The starting design was a 112-residue nanobody that sat with its CDRs and part of its framework against a loop-rich face of the VapC toxin family PIN domain ribonuclease from Synechococcus sp. HK01-R.

Target sequence: MCPAPDGLLGVTPLAIGDLILVEVMQGFRHDRDGATARHLFRSLPLLPMLDGSNAWKAADNYRQLRRRGITVRKTIDGIIATACIEANLPLLFSDRDFQPYVEHLGLVAA

Starting nanobody: EVQLVESGGGLVQAGGSLRLSCVASGITIADNTLAWYRQPPGNERDWVATILNPYTSYADSVKGRFTVSRDNAKNTLYLQMNSLEPEDTATYYCWDFTNRIWGQGTLVTVSS

A model of the two together, with the target as the first chain:
């Protein structure tokens, strides 16, 4: 790995959304099993993903996809995608459920 | 052609203040999610502060002392640093999460 110009050592910084943090951390059975993840996430910027404005927009985005014949299975995916669209933030994802937001609603995949 | 340029670094006594600026050219950073990072000598780059409209957030080590802000008309991100400590000595970088680009860095040295 070559160092990036200007002193960056090839590391791309990450941030974590508050709703994404909930999804990840709720999956641990015992507090000690999540301790490594908790430690890592405390070092990252934590970004709020839902507010009154984004709630309206998430509902609108769901309706737009439905009109295109696309069923959004999880409301939280719509909220996450909408927050990233509105903040001009790329989203790092592997879940195919985000793909319609990339294709139709302006979500940028990281 | 696209770059972020930090300025305002320098040598300051402990307890002093500095204001850093990050000016964008070739892109517009208005309403983008932007951050400040710092790299102390011989160490990794650490997160300092993030601005996401309308929210700001800060690393625990700088809360209450540093304020991130922006002026969209000037295409500029700011970091106001007060009550500086020797541990704040680092090269400070701006980062644009939206466009995924780094600034060049500005050195801040805090002497006791």
């Amino acid at each position: 790995m070559c160092p990036a110009p200007d002193g960056l050592l090839g590391v791309t910084p990450l941030a974590i959304g508050d709703l994404i943090l909930v999804e990840v951390m709720q999956g641990f059975r015992h507090d000690r099993d999540g301790a490594t993840a908790r430690h890592l996430f405390r070092s990252l910027p934590l970004l709020p993903m839902l507010d009154g404005s984004n709630a309206w927009k998430a509902a609108d985005n769901y309706r737009q996809l439905r009109r295109r014949g696309i069923t959004v299975r999880k409301t939280i995916d719509g909220i996450i995608a909408t927050a990233c669209i509105e903040a001009n933030l790329p989203l790092l994802f592997s879940d195919r459920d985000f793909q319609p937001y990339v294709e139709h609603l302006g979500l940028v995949a990281a | 052609e696209v770059q972020l340029v930090e300025s305002g670094g320098g040598l300051v006594q402990a307890g002093g203040s500095l204001r850093l600026s990050c000016v964008a050219s070739g892109i517009t950073i208005a309403d983008n999610t932007l951050a400040w990072y710092r790299q102390p000598p011989g160490n990794e780059r650490d997160w300092v502060a993030t601005i996401l409209n309308p929210y700001t957030s800060y690393a625990d080590s700088v809360k209450g002392r540093f304020t991130v802000s922006r002026d969209n008309a000037k295409n500029t991100l700011y970091l106001q640093m007060n009550s500086l400590e020797p541990e704040d000595t680092a090269t400070y970088y701006c980062w644009d999460f939206t466009n995924r680009i780094w600034g060049q860095g500005t050195l801040v040295t805090v002497s006791s």

Residues are numbered sequentially along each chain, not by an antibody scheme. The binder's Tyr37, Trp95 and Trp102 gathered around target Pro13, and its Trp47 lay on target Leu44 and Pro45. Its CDR2 covered target Pro48 and Asp51, while CDR3 reached the target's Leu14, Ala15 and the stretch from Asn88 to Pro90.

All structures and outcomes here were computed, and none was confirmed by experiment. Each variant was built on the best design so far, the incumbent, and compared with it. Mutations are always in the binder.

The first variant carried p.Thr98Ile in CDR3, where threonine touched target Asn88 and hydrogen-bonded to its backbone. Predicted affinity was essentially unaltered, so threonine stayed. Isoleucine gave up that bond but rested against target Asn88, Leu89 and Val108, while binder Asn32 and Thr33 picked up hydrogen bonds. The gains and the loss may have cancelled.

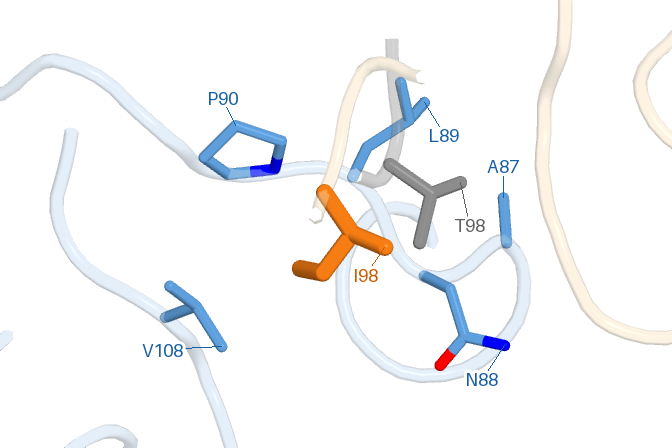
The p.Thr98Ile site near target Asn88, Leu89 and Val108, with the old side chain gray, the new one orange and target residues blue. These views use one predicted model apiece and draw its polar contacts as dashes; some don't hold up in repeat predictions, and the text doesn't count them.

The mutation p.Thr98Asn replaced the same threonine with an amide. The prediction was that it strengthened binding, and it joined the incumbent. Asparagine hydrogen-bonded to the backbone of both target Ala87 and Asn88, plausibly a better fit to that exposed main chain. Elsewhere, binder Asp60 gained a salt bridge with target Arg42, and binder Phe97 left target Leu89.

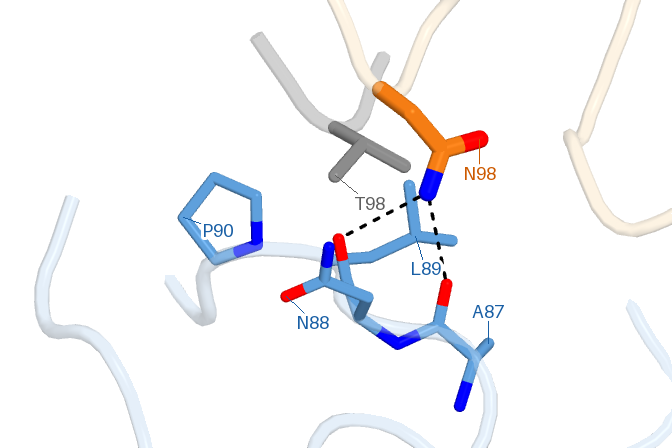
The p.Thr98Asn site beside target Ala87 and Asn88.

In CDR1, p.Thr33Asn changed a residue that leaned on target Leu89. It left modelled binding about where it was and was not kept. Asn33 retained that contact and bonded to the backbone of target Ala87, but the pose shifted and binder Asn98 lost its own bond there, suggesting a mere swap.

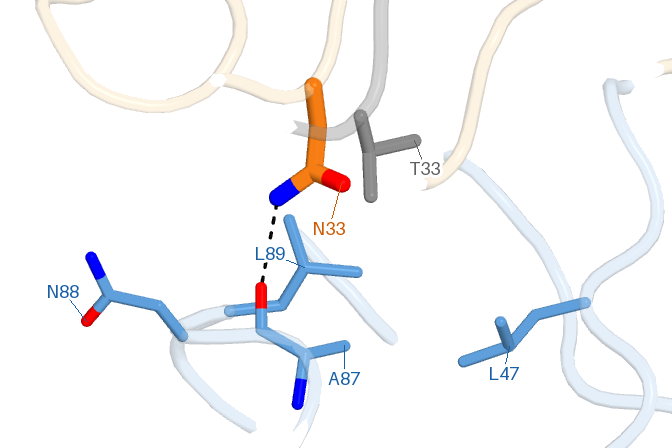
The p.Thr33Asn site near target Ala87 and Leu89.

With p.Tyr55Phe, CDR2 lost the hydroxyl of a tyrosine that lay on target Pro48 and hydrogen-bonded to target Asp51. Predicted affinity was lower, and tyrosine stayed. The variant could not be placed reliably, but since the ring was preserved, the missing bond was the likely cause.

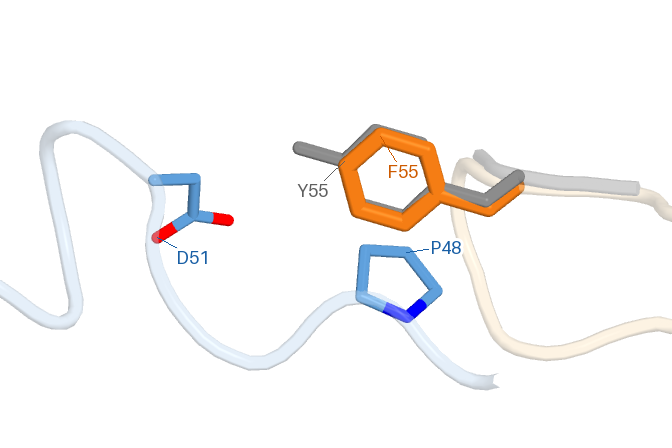
The p.Tyr55Phe site beside target Pro48 and Asp51.

Also in CDR2, p.Leu52Tyr replaced a leucine that by then only grazed target Ala87. The prediction flagged an affinity gain, and the mutation was carried forward. Tyrosine spread across target Leu47, Pro48, Ala87 and Leu89, apparently covering a hydrophobic patch that leucine had left largely unused.

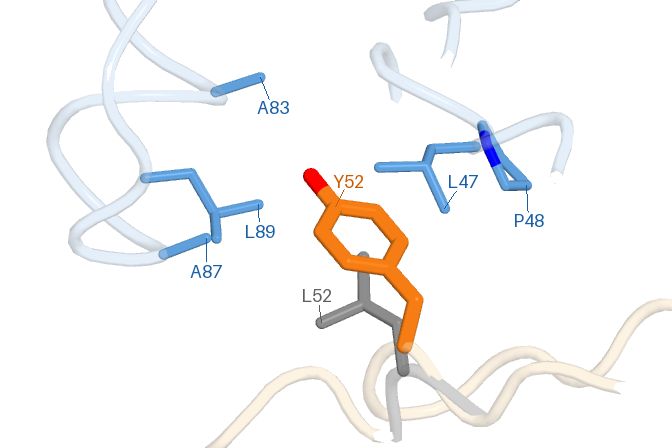
The p.Leu52Tyr site among target Leu47, Pro48, Ala87 and Leu89.

Then p.Tyr52Asn exchanged that ring for a small polar side chain. Computed binding went down, and Tyr52 remained. Asparagine made no lasting contact, binder Thr33 came off target Leu89, and binder Tyr55 lost its bond to target Asp51. The ring seemed to steady its neighbours as well.

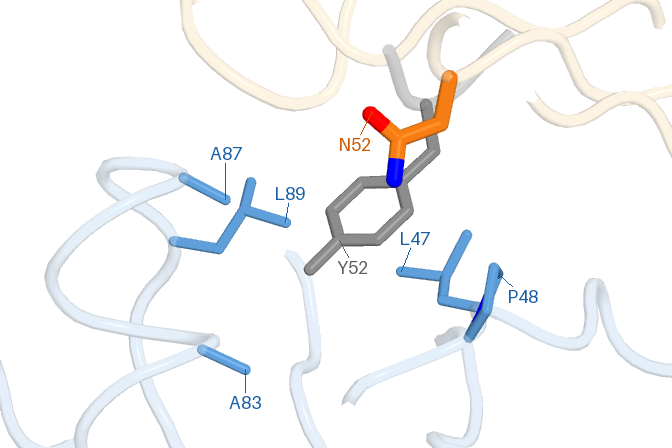
The p.Tyr52Asn site facing target Leu47, Pro48, Ala87 and Leu89.

In CDR3, p.Phe97His altered a residue nestled against target Pro13, Leu14, Ala15 and Pro45. Predicted affinity was severely compromised, and the variant was dropped. No dependable pose emerged. Histidine is aromatic but smaller and more polar, probably a poor match for this nonpolar surface.

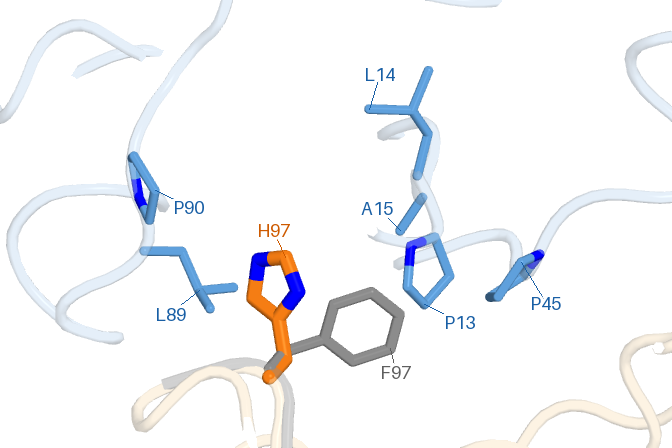
The p.Phe97His variant laid onto the earlier design's pose, near target Pro13, Leu14, Ala15 and Pro45.

The mutation p.Phe97Ser put a short hydroxyl side chain at the same spot. It was expected to weaken binding greatly, so phenylalanine stayed. Again the complex was unresolved, consistent with a need for hydrophobic bulk here.

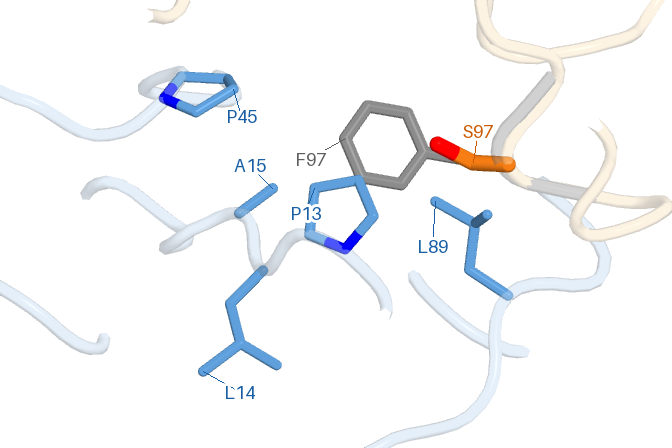
The p.Phe97Ser variant laid onto the earlier design's pose, near target Pro13, Leu14, Ala15 and Pro45.

Back in CDR2, p.Ser57Trp enlarged a residue that just brushed target Leu46. It shifted predicted binding sharply for the worse and was discarded. With no trustworthy pose to inspect, one can only suspect that the indole lacked room.

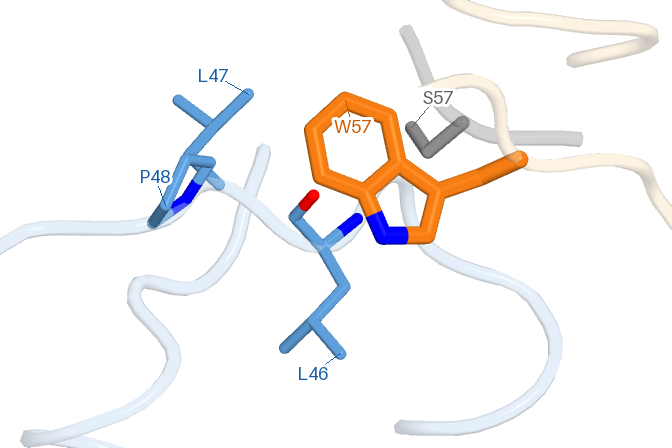
The p.Ser57Trp site near target Leu46, Leu47 and Pro48.

Next, p.Asn98Val replaced the amide bonded to the backbone of target Ala87 and Asn88. Modelled affinity was lower, and asparagine was retained. Valine merely touched target Asn88, having no polar group to offer. Binder Tyr52 gained a bond to target Pro48's backbone and binder Phe97 regained target Leu89, but that apparently did not compensate.

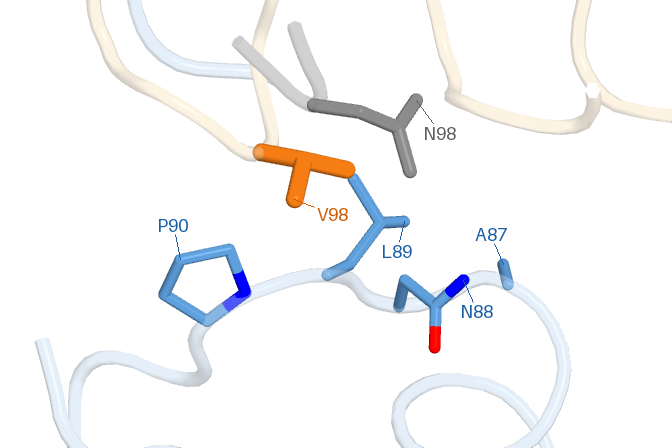
The p.Asn98Val site beside target Ala87 and Asn88.

One variant combined p.Thr50Phe in CDR2 with p.Trp95His and p.Arg100Ser in CDR3. On the target, the threonine had touched Pro45, the tryptophan Thr12 and Pro13, and the arginine Met1. The set was flagged as a predicted affinity loss and left behind. Phe50 reached target Ala15, Pro45 and Leu47, but His95 kept only target Pro13, Ser100 skimmed target Thr12, and binder Phe97 lost target Pro45. No single mutation could be blamed.

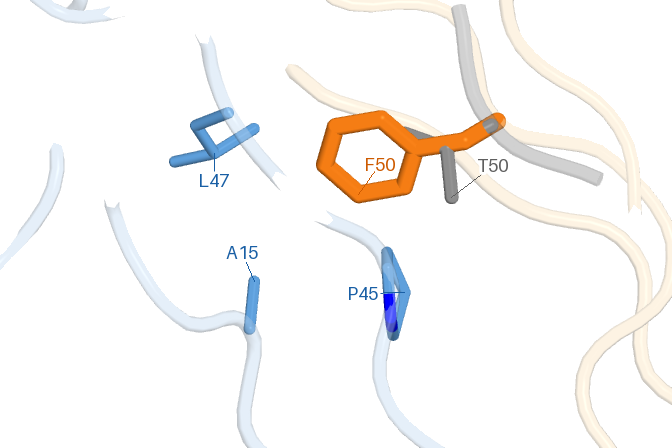
The p.Thr50Phe site near target Ala15, Pro45 and Leu47.

Another grouped p.Thr50Pro, p.Phe97Leu and p.Arg100Ile, changing the residues on target Pro45, the Pro13 to Ala15 stretch and Met1, respectively. Computed binding fell steeply, and none was kept. The model found no convincing placement. Losing Phe97 fitted the earlier results, though proline could also have distorted the binder's strand.

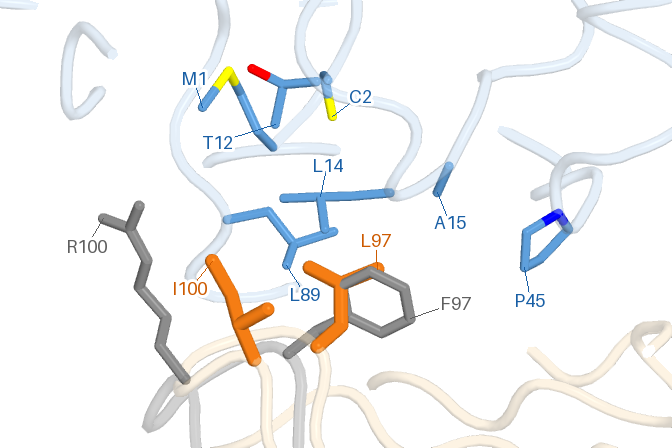
The p.Phe97Leu and p.Arg100Ile sites, with target Met1, Thr12, Leu14, Ala15 and Pro45.

Returning to CDR1, p.Thr33Lys introduced a charge where threonine met target Leu89. Predicted affinity was badly compromised, and the variant was set aside. Its pose was uncertain, but burying a charge among leucines would probably be costly.

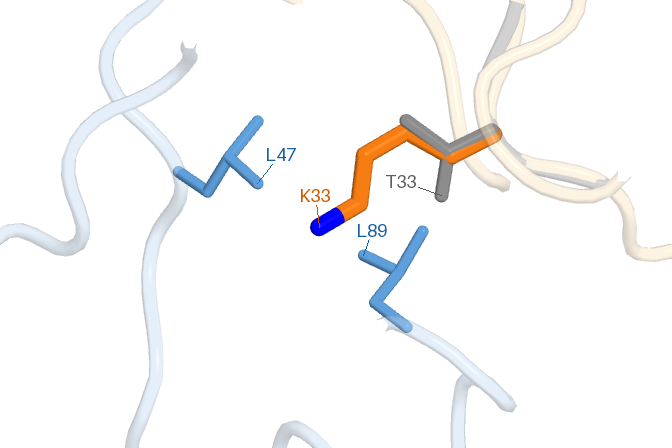
The p.Thr33Lys variant laid onto the earlier design's pose, near target Leu47 and Leu89.

The mutation p.Thr33Tyr offered target Leu89 a ring in place of that threonine. It was predicted to strengthen binding and entered the incumbent. Tyr33 covered target Leu47, Pro48, Ala87 and Leu89 and hydrogen-bonded to Pro48's backbone, a mix that seemed to suit the patch. The pose shifted: binder Tyr52 left both leucines and took over the bond to target Asp51 from binder Tyr55, while binder Phe97 gained both leucines.

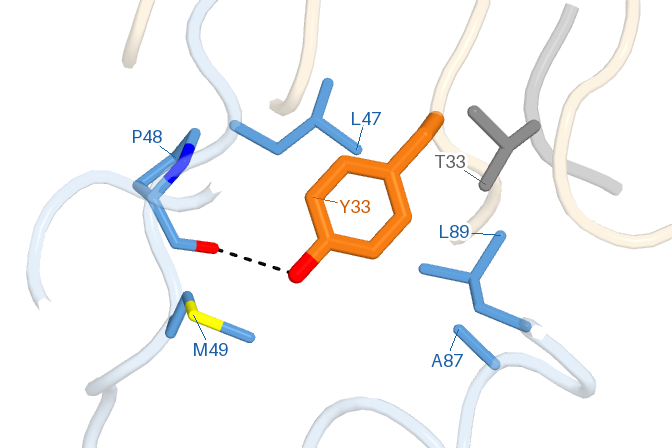
The p.Thr33Tyr site among target Leu47, Pro48, Ala87 and Leu89.

In this new setting, p.Asn98Val was tried again, with asparagine now simply resting on target Ala87. It shifted modelled binding unfavorably, so asparagine stayed. Valine touched the same residue, and the contacts did not explain the difference.

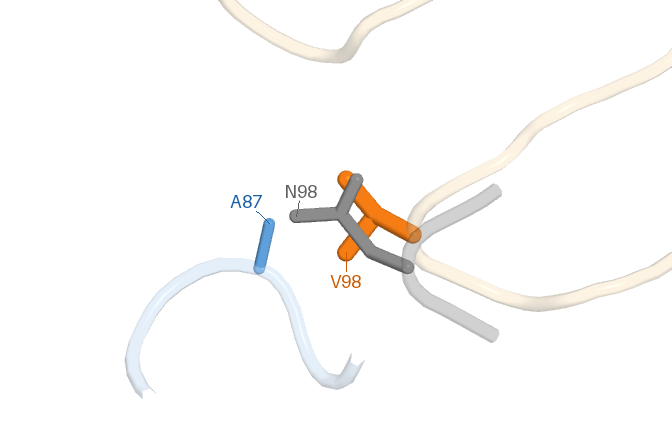
The p.Asn98Val site beside target Ala87.

A further variant joined p.Thr28Ser and p.Ile29Leu, at CDR1 positions without stable target contact, to p.Thr50Leu, where threonine lightly touched target Pro45, Leu46 and Leu47. Predicted affinity was higher, and all three were kept. Leu50 settled onto target Pro45 and Leu47, while the other two still made no lasting contact. Better hydrophobic packing was a plausible reason, although no variant isolated it.

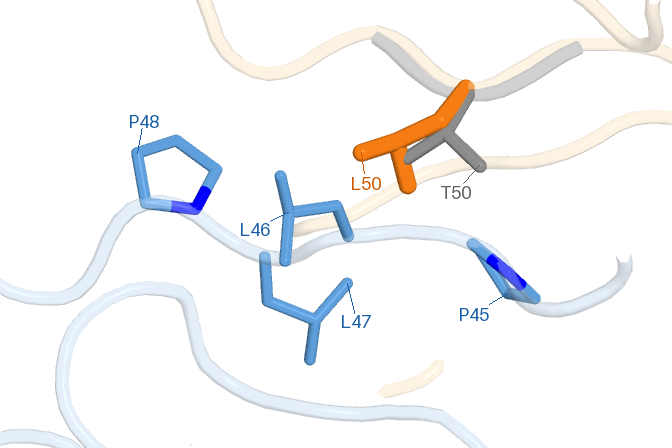
The p.Thr50Leu site against target Pro45 and Leu47.

The mutations p.Tyr33Phe, p.Trp95Tyr and p.Asn98Ser came together, replacing the tyrosine bonded to target Pro48, the tryptophan on target Thr12 and Pro13, and the asparagine on target Ala87. The prediction flagged a large affinity loss, and the incumbent stood. Phe33 touched target Ala15, Leu47 and Leu89 but lost target Pro48 and Ala87, and Tyr95 held only target Pro13. Ser98 hydrogen-bonded to target Ala87 and Asn88, yet the binder's links to target Asp51 and Arg42 disappeared. The mutations' separate effects could not be untangled.

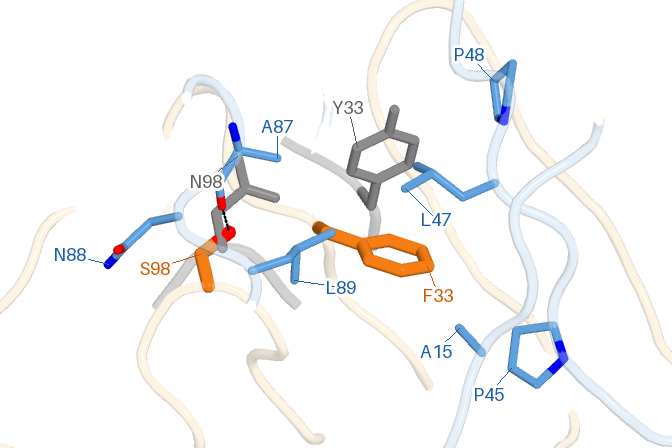
The p.Tyr33Phe and p.Asn98Ser sites, with target Leu47, Pro48, Ala87, Asn88 and Leu89.

The best design overall carried p.Thr28Ser, p.Ile29Leu, p.Thr33Tyr, p.Thr50Leu, p.Leu52Tyr and p.Thr98Asn. It had a confidently modelled interface and was predicted to bind far better than the start.

Final nanobody: EVQLVESGGGLVQAGGSLRLSCVASGISLADNYLAWYRQPPGNERDWVALIYNPYTSYADSVKGRFTVSRDNAKNTLYLQMNSLEPEDTATYYCWDFNNRIWGQGTLVTVSS

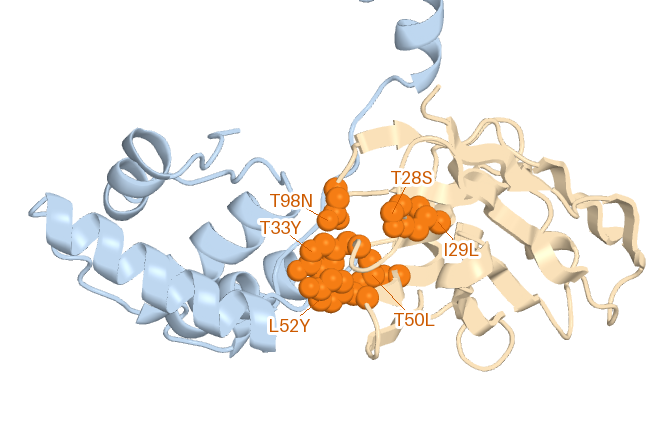
The whole final complex, with the target pale blue, the binder pale orange and side chains that differ from the start as orange spheres.

For this target, the predictions favor broad hydrophobic coverage edged with hydrogen bonds. On the binder, that means Phe97 over target Ala15, Pro45, Leu47 and Leu89, and Tyr33 on the neighbouring patch, bonded to target Pro48's backbone. Binder Tyr52 and Tyr55 flank target Pro48, with a hydroxyl available for target Asp51. Asparagine is preferred at binder position 98, beside target Ala87, and leucine at 50 has support only as part of a group.

The best design also kept Tyr37, Trp95 and Trp102 around target Pro13, Trp47 on target Leu44 and Pro45, Asp60 paired with target Arg42, and Arg100 bonded to target Asn88's backbone, though none was tested alone. The predictions argue against small or polar replacements for binder Phe97 or Tyr52, lysine at 33, tryptophan at 57, valine at 98, and removing Tyr55's hydroxyl while it holds target Asp51.